# Tuning a nanobody against the toxin CcdB

The starting design was a nanobody (VHH) directed at CcdB, a bacterial toxin that poisons DNA gyrase. Every structure, gain, loss and neutral result described here was computed rather than measured.

Target sequence: MAKFDVYRQKSGGPFVLDCQADLLSDLNTRLVVPLLPIDRAPKPAARLNPIFEVEGARFVMVTQFAASVPIREIGEIVQSLGSEADAIGAALDMLIIGF

Starting design: EVQLVESGGGVVQPGGSLRLSCAASGFELDFYAMYWYRQAAGIERELIASIDMFNEKGYVKSVKGRFTISRDNSENTMYLQMNSLRAEDTGLYYCAKNERPTAGEELDPNIELDYWGQGTLVTVSS

In silico complex, binder last:
Amino acid sequence: MAKFDVYRQKSGGPFVLDCQADLLSDLNTRLVVPLLPIDRAPKPAARLNPIFEVEGARFVMVTQFAASVPIREIGEIVQSLGSEADAIGAALDMLIIGF
Amino acid sequence: EVQLVESGGGVVQPGGSLRLSCAASGFELDFYAMYWYRQAAGIERELIASIDMFNEKGYVKSVKGRFTISRDNSENTMYLQMNSLRAEDTGLYYCAKNERPTAGEELDPNIELDYWGQGTLVTVSS
């Protein structure tokens, strides 16, 4: 598993975006952000909550719902959002730094 | 329309078991923090268990180790498996949720919840 990968959760729930640095892949948890369908997400804030296409549908990166999940709960890879690294990084910076 | 319908309550002897169900309609249950509450006669509702969109589970001290919260996404249903039941577990059991998806609010007794079921009665008596 790698940063910017999108996964299904084994126990159900929304897709999760892996936001953890690849250098830290030996930990037994991953920092993830849920991707919620656009019609179910909180109103997206500009930089904080970018919108991505995953499996032909639009999803909001709900950065303020970031969580640490055990790697055993991370299921099948759906796609990589590596091409969106700048937008993802900006969203995480907005959450952590505020600008 | 959002609906929550509890079932599975009944009369059981101390030490017995019951499995409660919370059937959900109008939303996908596994995108929300979902809660079980109970209310004994003359007492305010008590939060007893929670499960969130990451399948993270929480329990109050009085039920931890005896009760298990779970969900089945294919049936859009949440469960509460109650083992080693005691007389003090007698009460009306409700499931509840917020209007919007939420994460990380495991066992906050001050949570204001938007939707409630009608409840299912559990009586533990000898």

Numbering runs sequentially along each chain, not by an antibody scheme, and residues belong to the binder unless marked as the target's.

In CDR1, Phe31 lay against target Gly13, Pro14, Pro37 and Arg40, while Glu28 formed a salt bridge with that arginine. In CDR2, Met53 and Phe54 covered a nonpolar patch around target Pro34. CDR3 placed Pro101 on target Leu36 and Ala103 on target Phe65, and framework Arg71 and Asn73 hydrogen-bonded to the backbone of target Ser11. This design served as the initial running best.

## Trial 1: Glu28 to Trp and Glu56 to Ile

This variant ranked lower than the start. Tryptophan could not reproduce the salt bridge to target Arg40, a plausible cost, whereas Glu56 in CDR2 had no steady contact to lose. The variant could not be placed reliably, so its new contacts were unknown.

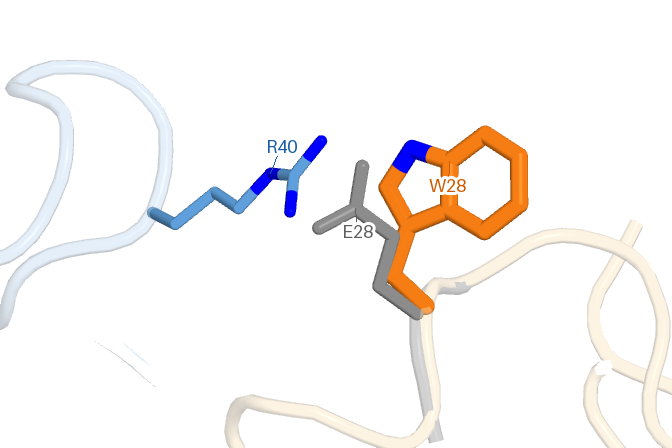
Glu28 to Trp beside target Arg40, overlaid on the earlier pose, with the old side chain gray, the new one orange and the target blue. Only one of the repeated predictions is pictured each time, with dashes for its possible hydrogen bonds; some don't hold up in repeat predictions, and the text doesn't count them.

## Trial 2: Phe31 to Asn and Asn55 to Thr

These substitutions were predicted to impair binding, and the pose became uncertain. A small amide probably covered the target prolines less well than phenylalanine, although Asn55 in CDR2, which had touched target Ser11, could also have mattered.

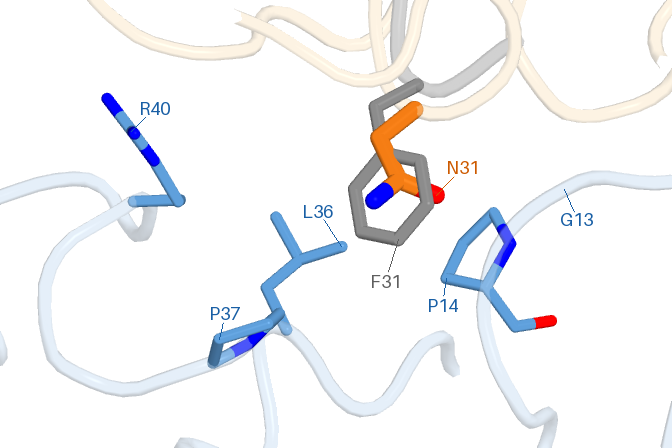
Phe31 to Asn near target Pro14, Pro37 and Arg40.

## Trial 3: Asn55 to Asp and Glu56 to Lys

Predicted binding was essentially unchanged, and the pair was not kept. Asp55 still touched target Ser11 but brought a negative charge near target Glu73, while Lys56 hydrogen-bonded to the backbone of target Ser68. The repulsion and the new bond may have offset each other.

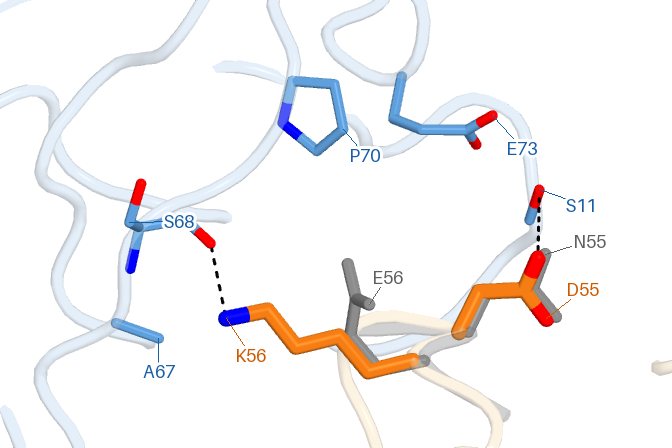
Asn55 to Asp and Glu56 to Lys near target Ser11, Ser68 and Glu73.

## Trial 4: Phe31 to Asp and Ala103 to Glu

The pair was expected to reduce affinity. No dependable structure emerged, but both original residues had touched nonpolar groups, including target Pro37 and Phe65. Such surfaces offer a carboxylate little in return for the water it sheds.

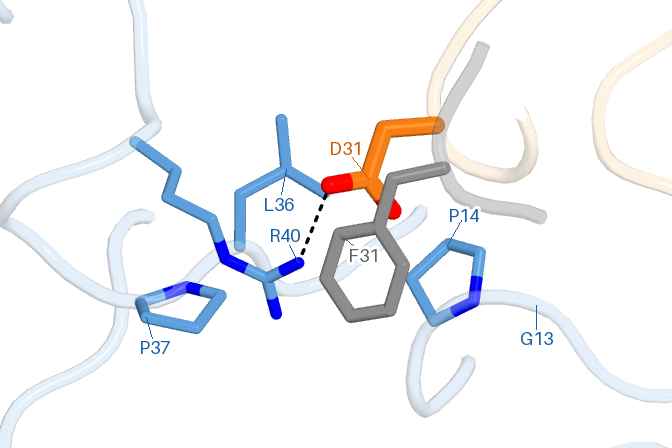
Phe31 to Asp near target Pro14, Pro37 and Arg40.

## Trial 5: Asp30 to Leu and Phe31 to Ser

These CDR1 substitutions were predicted to destabilize the complex, leaving its geometry unresolved. Leucine's side chain could not replace the hydrogen bond from Asp30 to the backbone of target Gly13, and serine offered little surface for covering the prolines. Either loss could have been responsible.

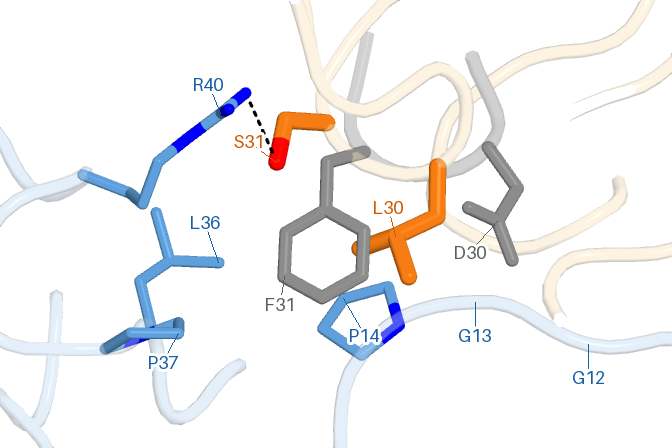
Asp30 to Leu and Phe31 to Ser near target Gly13, Pro14 and Pro37.

## Trial 6: Phe54 to Val and Glu56 to Ser

This CDR2 variant ranked lower, so the start remained the running best. Phe54 had reached target Pro34 and Ala67. Valine may have been too short to do so, though there was no reliable pose to confirm it.

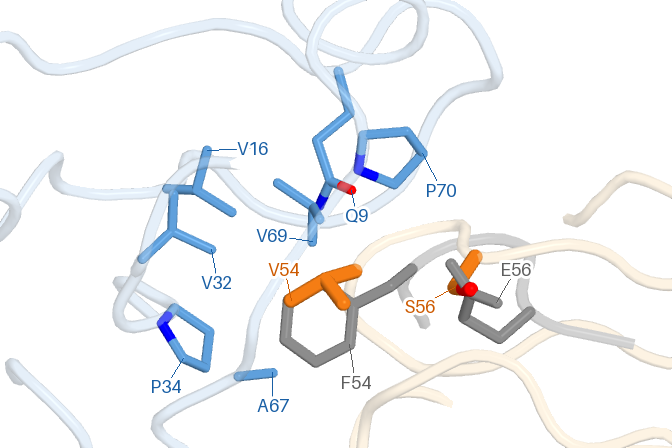
Phe54 to Val and Glu56 to Ser near target Pro34, Ala67 and Val69.

## Trial 7: Glu56 to Arg and Ala103 to Val

The pair was predicted to improve binding and was carried forward as the running best. Arg56 brushed target Ala67, where glutamate had made no steady contact. Val103 kept the contact with target Phe65 and presumably offered its ring more nonpolar surface. Neither substitution was tested alone.

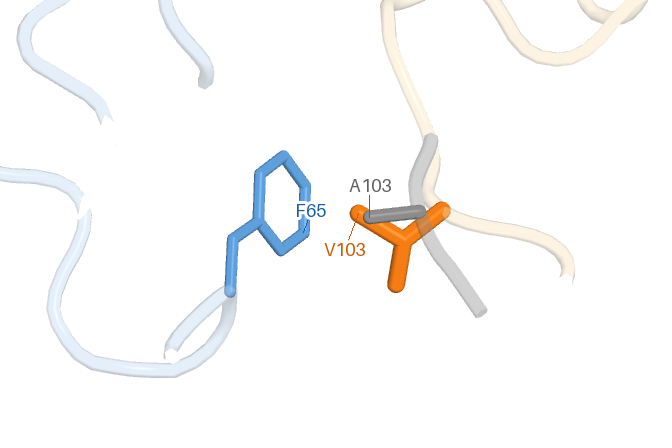
Ala103 to Val beside target Phe65.

## Trial 8: Met53 to Asn and Arg100 to Tyr

This variant ranked far lower than the running best and had no trustworthy pose. Met53 had nestled against target Pro14, Pro34 and Phe65, a site that probably suited its flexible nonpolar chain better than a short amide. Arg100 in CDR3 had no steady contact in the running best, but its replacement may also have contributed.

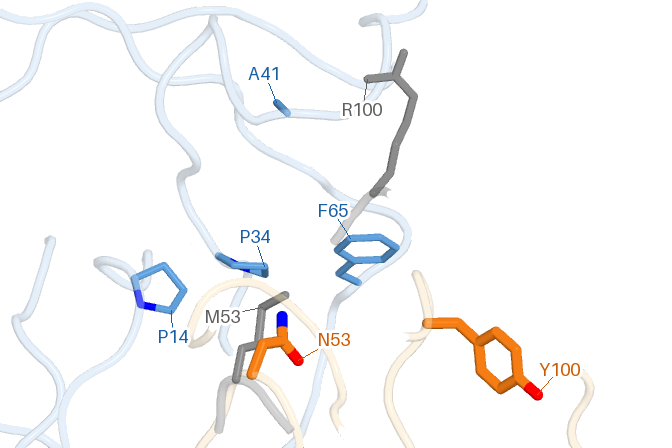
Met53 to Asn and Arg100 to Tyr near target Pro14, Pro34, Ala41 and Phe65.

## Trial 9: Phe31 to Leu and Phe54 to Tyr

These substitutions were expected to enhance affinity greatly, and both entered the running best. Leu31 retained target Pro14 and Pro37, trading contacts with target Gly13 and Leu36 for Arg40. Tyr54 no longer touched target Val16 but stayed against Pro34, Ala67 and Val69, and it added a hydrogen bond to the backbone of target Phe65. Tyrosine's hydroxyl allows such a bond without sacrificing the ring.

Elsewhere, the Gly26 backbone gained a hydrogen bond to target Arg40, and Arg100 bonded to the backbone of target Arg40 and Ala41. The benefit may therefore have included a better overall fit, and it could not be assigned to either substitution alone.

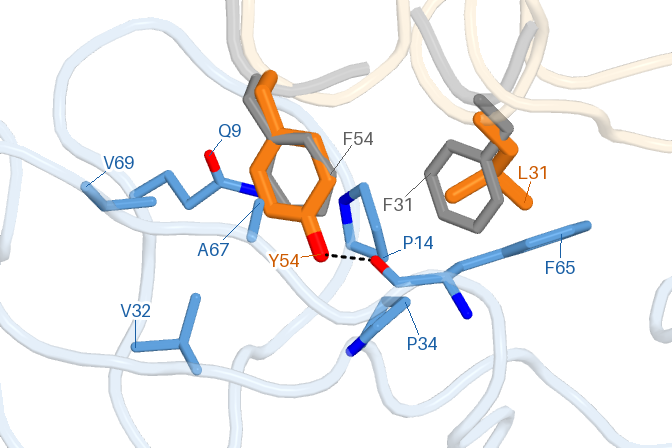
Phe31 to Leu and Phe54 to Tyr near target Pro14, Pro34, Phe65 and Ala67.

## Trial 10: Leu31 to Phe and Tyr32 to Leu

This CDR1 pair was predicted to impair binding severely, with no clear placement. Tyr32 had only grazed target Arg40, and Phe31 had fitted in earlier designs, so the contacts did not explain the size of the drop. Leucine may have fitted position 31 better, or Tyr32 may have supported the loop.

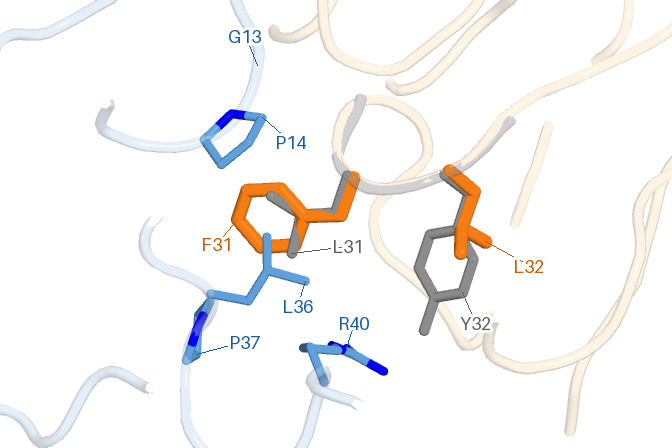
Leu31 to Phe and Tyr32 to Leu near target Pro14, Pro37 and Arg40.

## Trial 11: Gly26 to Arg and Asp30 to Ala

The variant ranked lower. Arg26 preserved the backbone hydrogen bond to target Arg40, but Ala30 lost the bond to target Gly13 and only skimmed that loop. The Glu28 salt bridge also disappeared, suggesting that the polar contacts of CDR1 were worth keeping.

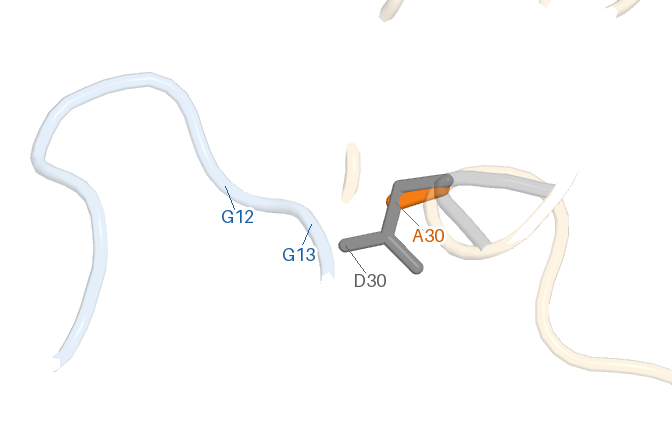
Asp30 to Ala beside target Gly12 and Gly13.

## Trial 12: Leu31 to His and Arg100 to Asp

These substitutions were expected to reduce affinity. His31 still met both target prolines but not target Arg40, and the Glu28 salt bridge was lost. Asp100 made none of arginine's bonds to the backbone of target Asp39, Arg40 and Ala41, probably because it is shorter and its carboxylate cannot donate hydrogen bonds.

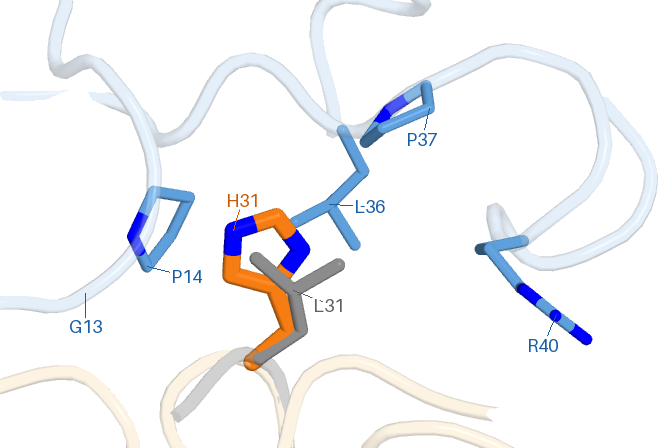
Leu31 to His near target Gly13, Pro14, Pro37 and Arg40.

## Trial 13: Leu31 to Ala and Arg100 to Tyr

The pair was predicted to destabilize the complex sharply, and its contacts could not be resolved. Alanine likely left the target prolines poorly covered, while tyrosine lacked arginine's array of donors for the target backbone.

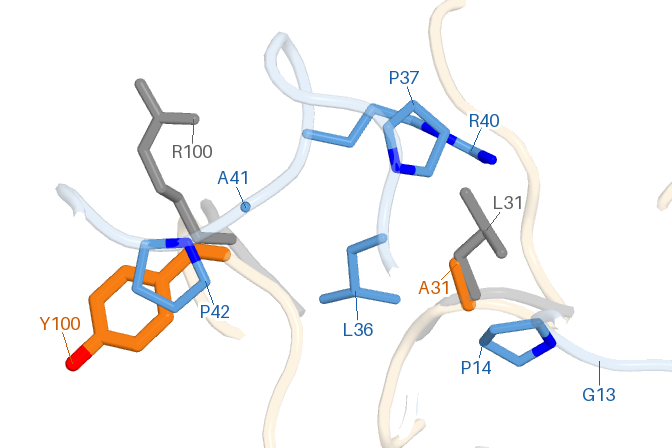
Leu31 to Ala and Arg100 to Tyr near target Pro14, Pro37, Arg40 and Ala41.

## Trial 14: Tyr54 to Phe and Arg100 to Gly

This variant ranked far lower. Phe54 kept the ring contacts but lost the hydrogen bond to target Phe65. Gly100 made no steady contact, and Arg71 lost its bond to target Ser11. Nonpolar contact alone apparently could not compensate for these missing bonds.

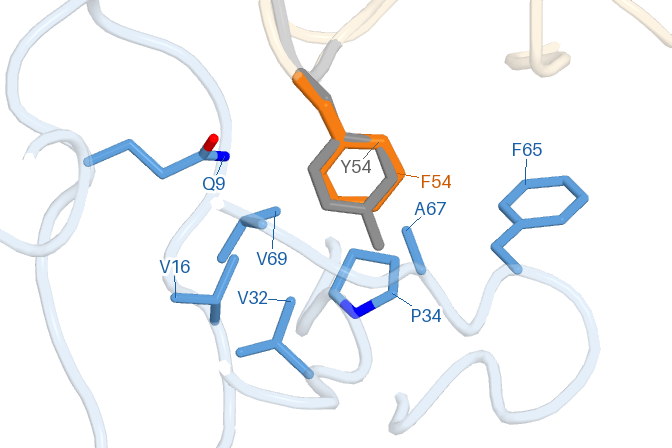
Tyr54 to Phe near target Pro34, Phe65, Ala67 and Val69.

## Trial 15: Tyr54 to Ser and Thr102 to Val

The substitutions were predicted to impair binding greatly and gave no credible pose. Serine kept a hydroxyl but lacked the ring, so it probably could neither cover target Pro34 nor reach the backbone of target Phe65. Thr102 in CDR3 had made only glancing contact with that phenylalanine.

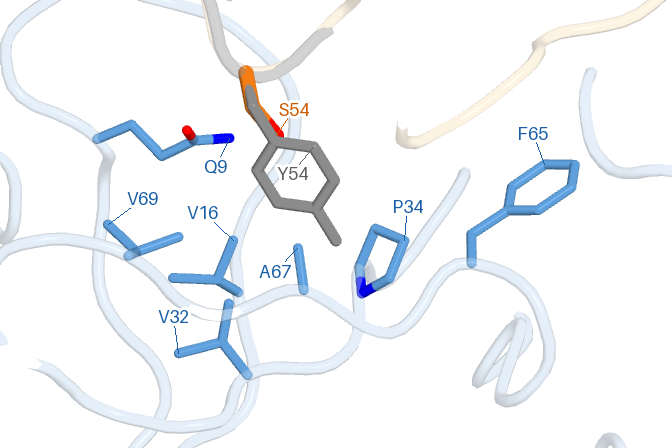
Tyr54 to Ser, overlaid on the earlier pose, near target Pro34, Phe65 and Ala67.

## Trial 16: Tyr54 to Phe and Thr102 to Ile

This pair was expected to reduce affinity. Ile102 brushed target Phe65 much as threonine had. Phe54 stayed on the nonpolar patch without its hydrogen bond, and the bonds from Arg71 to target Ser11 and from Arg100 to target Arg40 and Ala41 vanished. Together with trial 14, this suggested that the hydroxyl helped seat the wider interface, although neither trial isolated it.

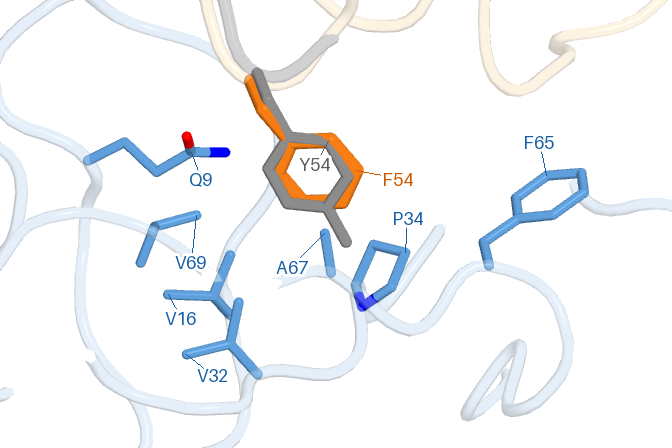
Tyr54 to Phe near target Val16, Pro34, Phe65 and Val69.

## Trial 17: Tyr54 to Ile and Asn55 to Gln

This CDR2 variant ranked far lower and could not be positioned with confidence. Isoleucine offered neither a flat ring nor a hydroxyl, and the longer glutamine may have disturbed the contact with target Ser11.

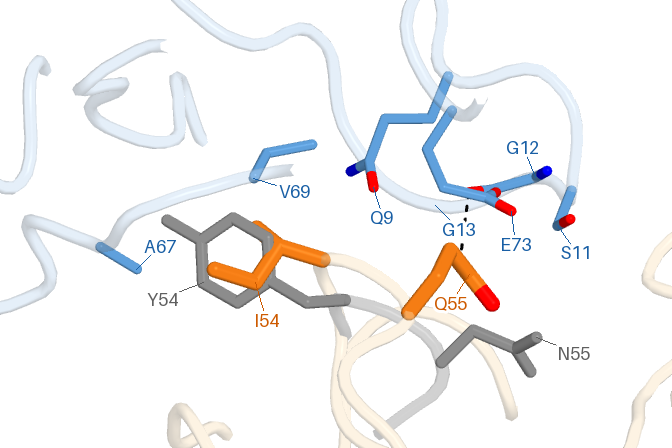
Tyr54 to Ile and Asn55 to Gln near target Ser11, Ala67 and Val69.

## The overall best design

The design from trial 9 finished best, ranking far higher than the start, with a confidently predicted interface. It carried Phe31 to Leu, Phe54 to Tyr, Glu56 to Arg and Ala103 to Val.

Final design: EVQLVESGGGVVQPGGSLRLSCAASGFELDLYAMYWYRQAAGIERELIASIDMYNRKGYVKSVKGRFTISRDNSENTMYLQMNSLRAEDTGLYYCAKNERPTVGEELDPNIELDYWGQGTLVTVSS

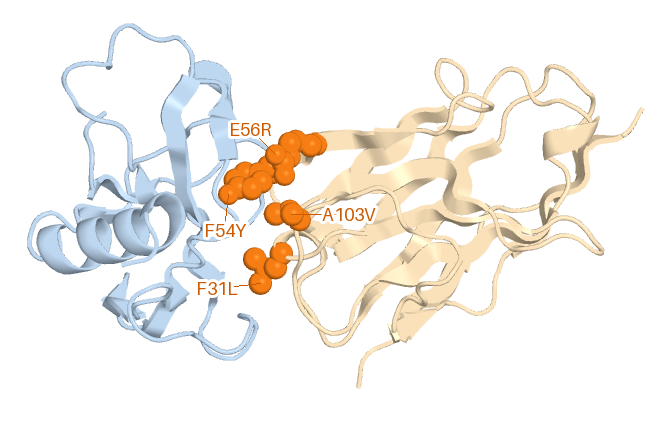
The final complex, with CcdB pale blue, the nanobody pale orange and the side chains that differ from the start as orange spheres.

## What CcdB wants from a binder

The predictions favored a largely nonpolar core: leucine at 31 against the target prolines, methionine at 53 among target Pro14, Pro34 and Phe65, and tyrosine at 54 to combine ring contact with a backbone hydrogen bond. Pro101 and Val103 extended this surface, with Val103 favored in the company of Arg56.

Around the core, they favored Glu28 paired with target Arg40, and polar side chains able to reach the target backbone, notably Asp30, Arg71 and Arg100. Variants ranked lower when they placed small or polar residues at 31, asparagine at 53 or nonaromatic residues at 54, or when they gave up Arg100. Because all substitutions came in pairs, these preferences remain inferences, best supported at the repeatedly varied positions 31, 54 and 100.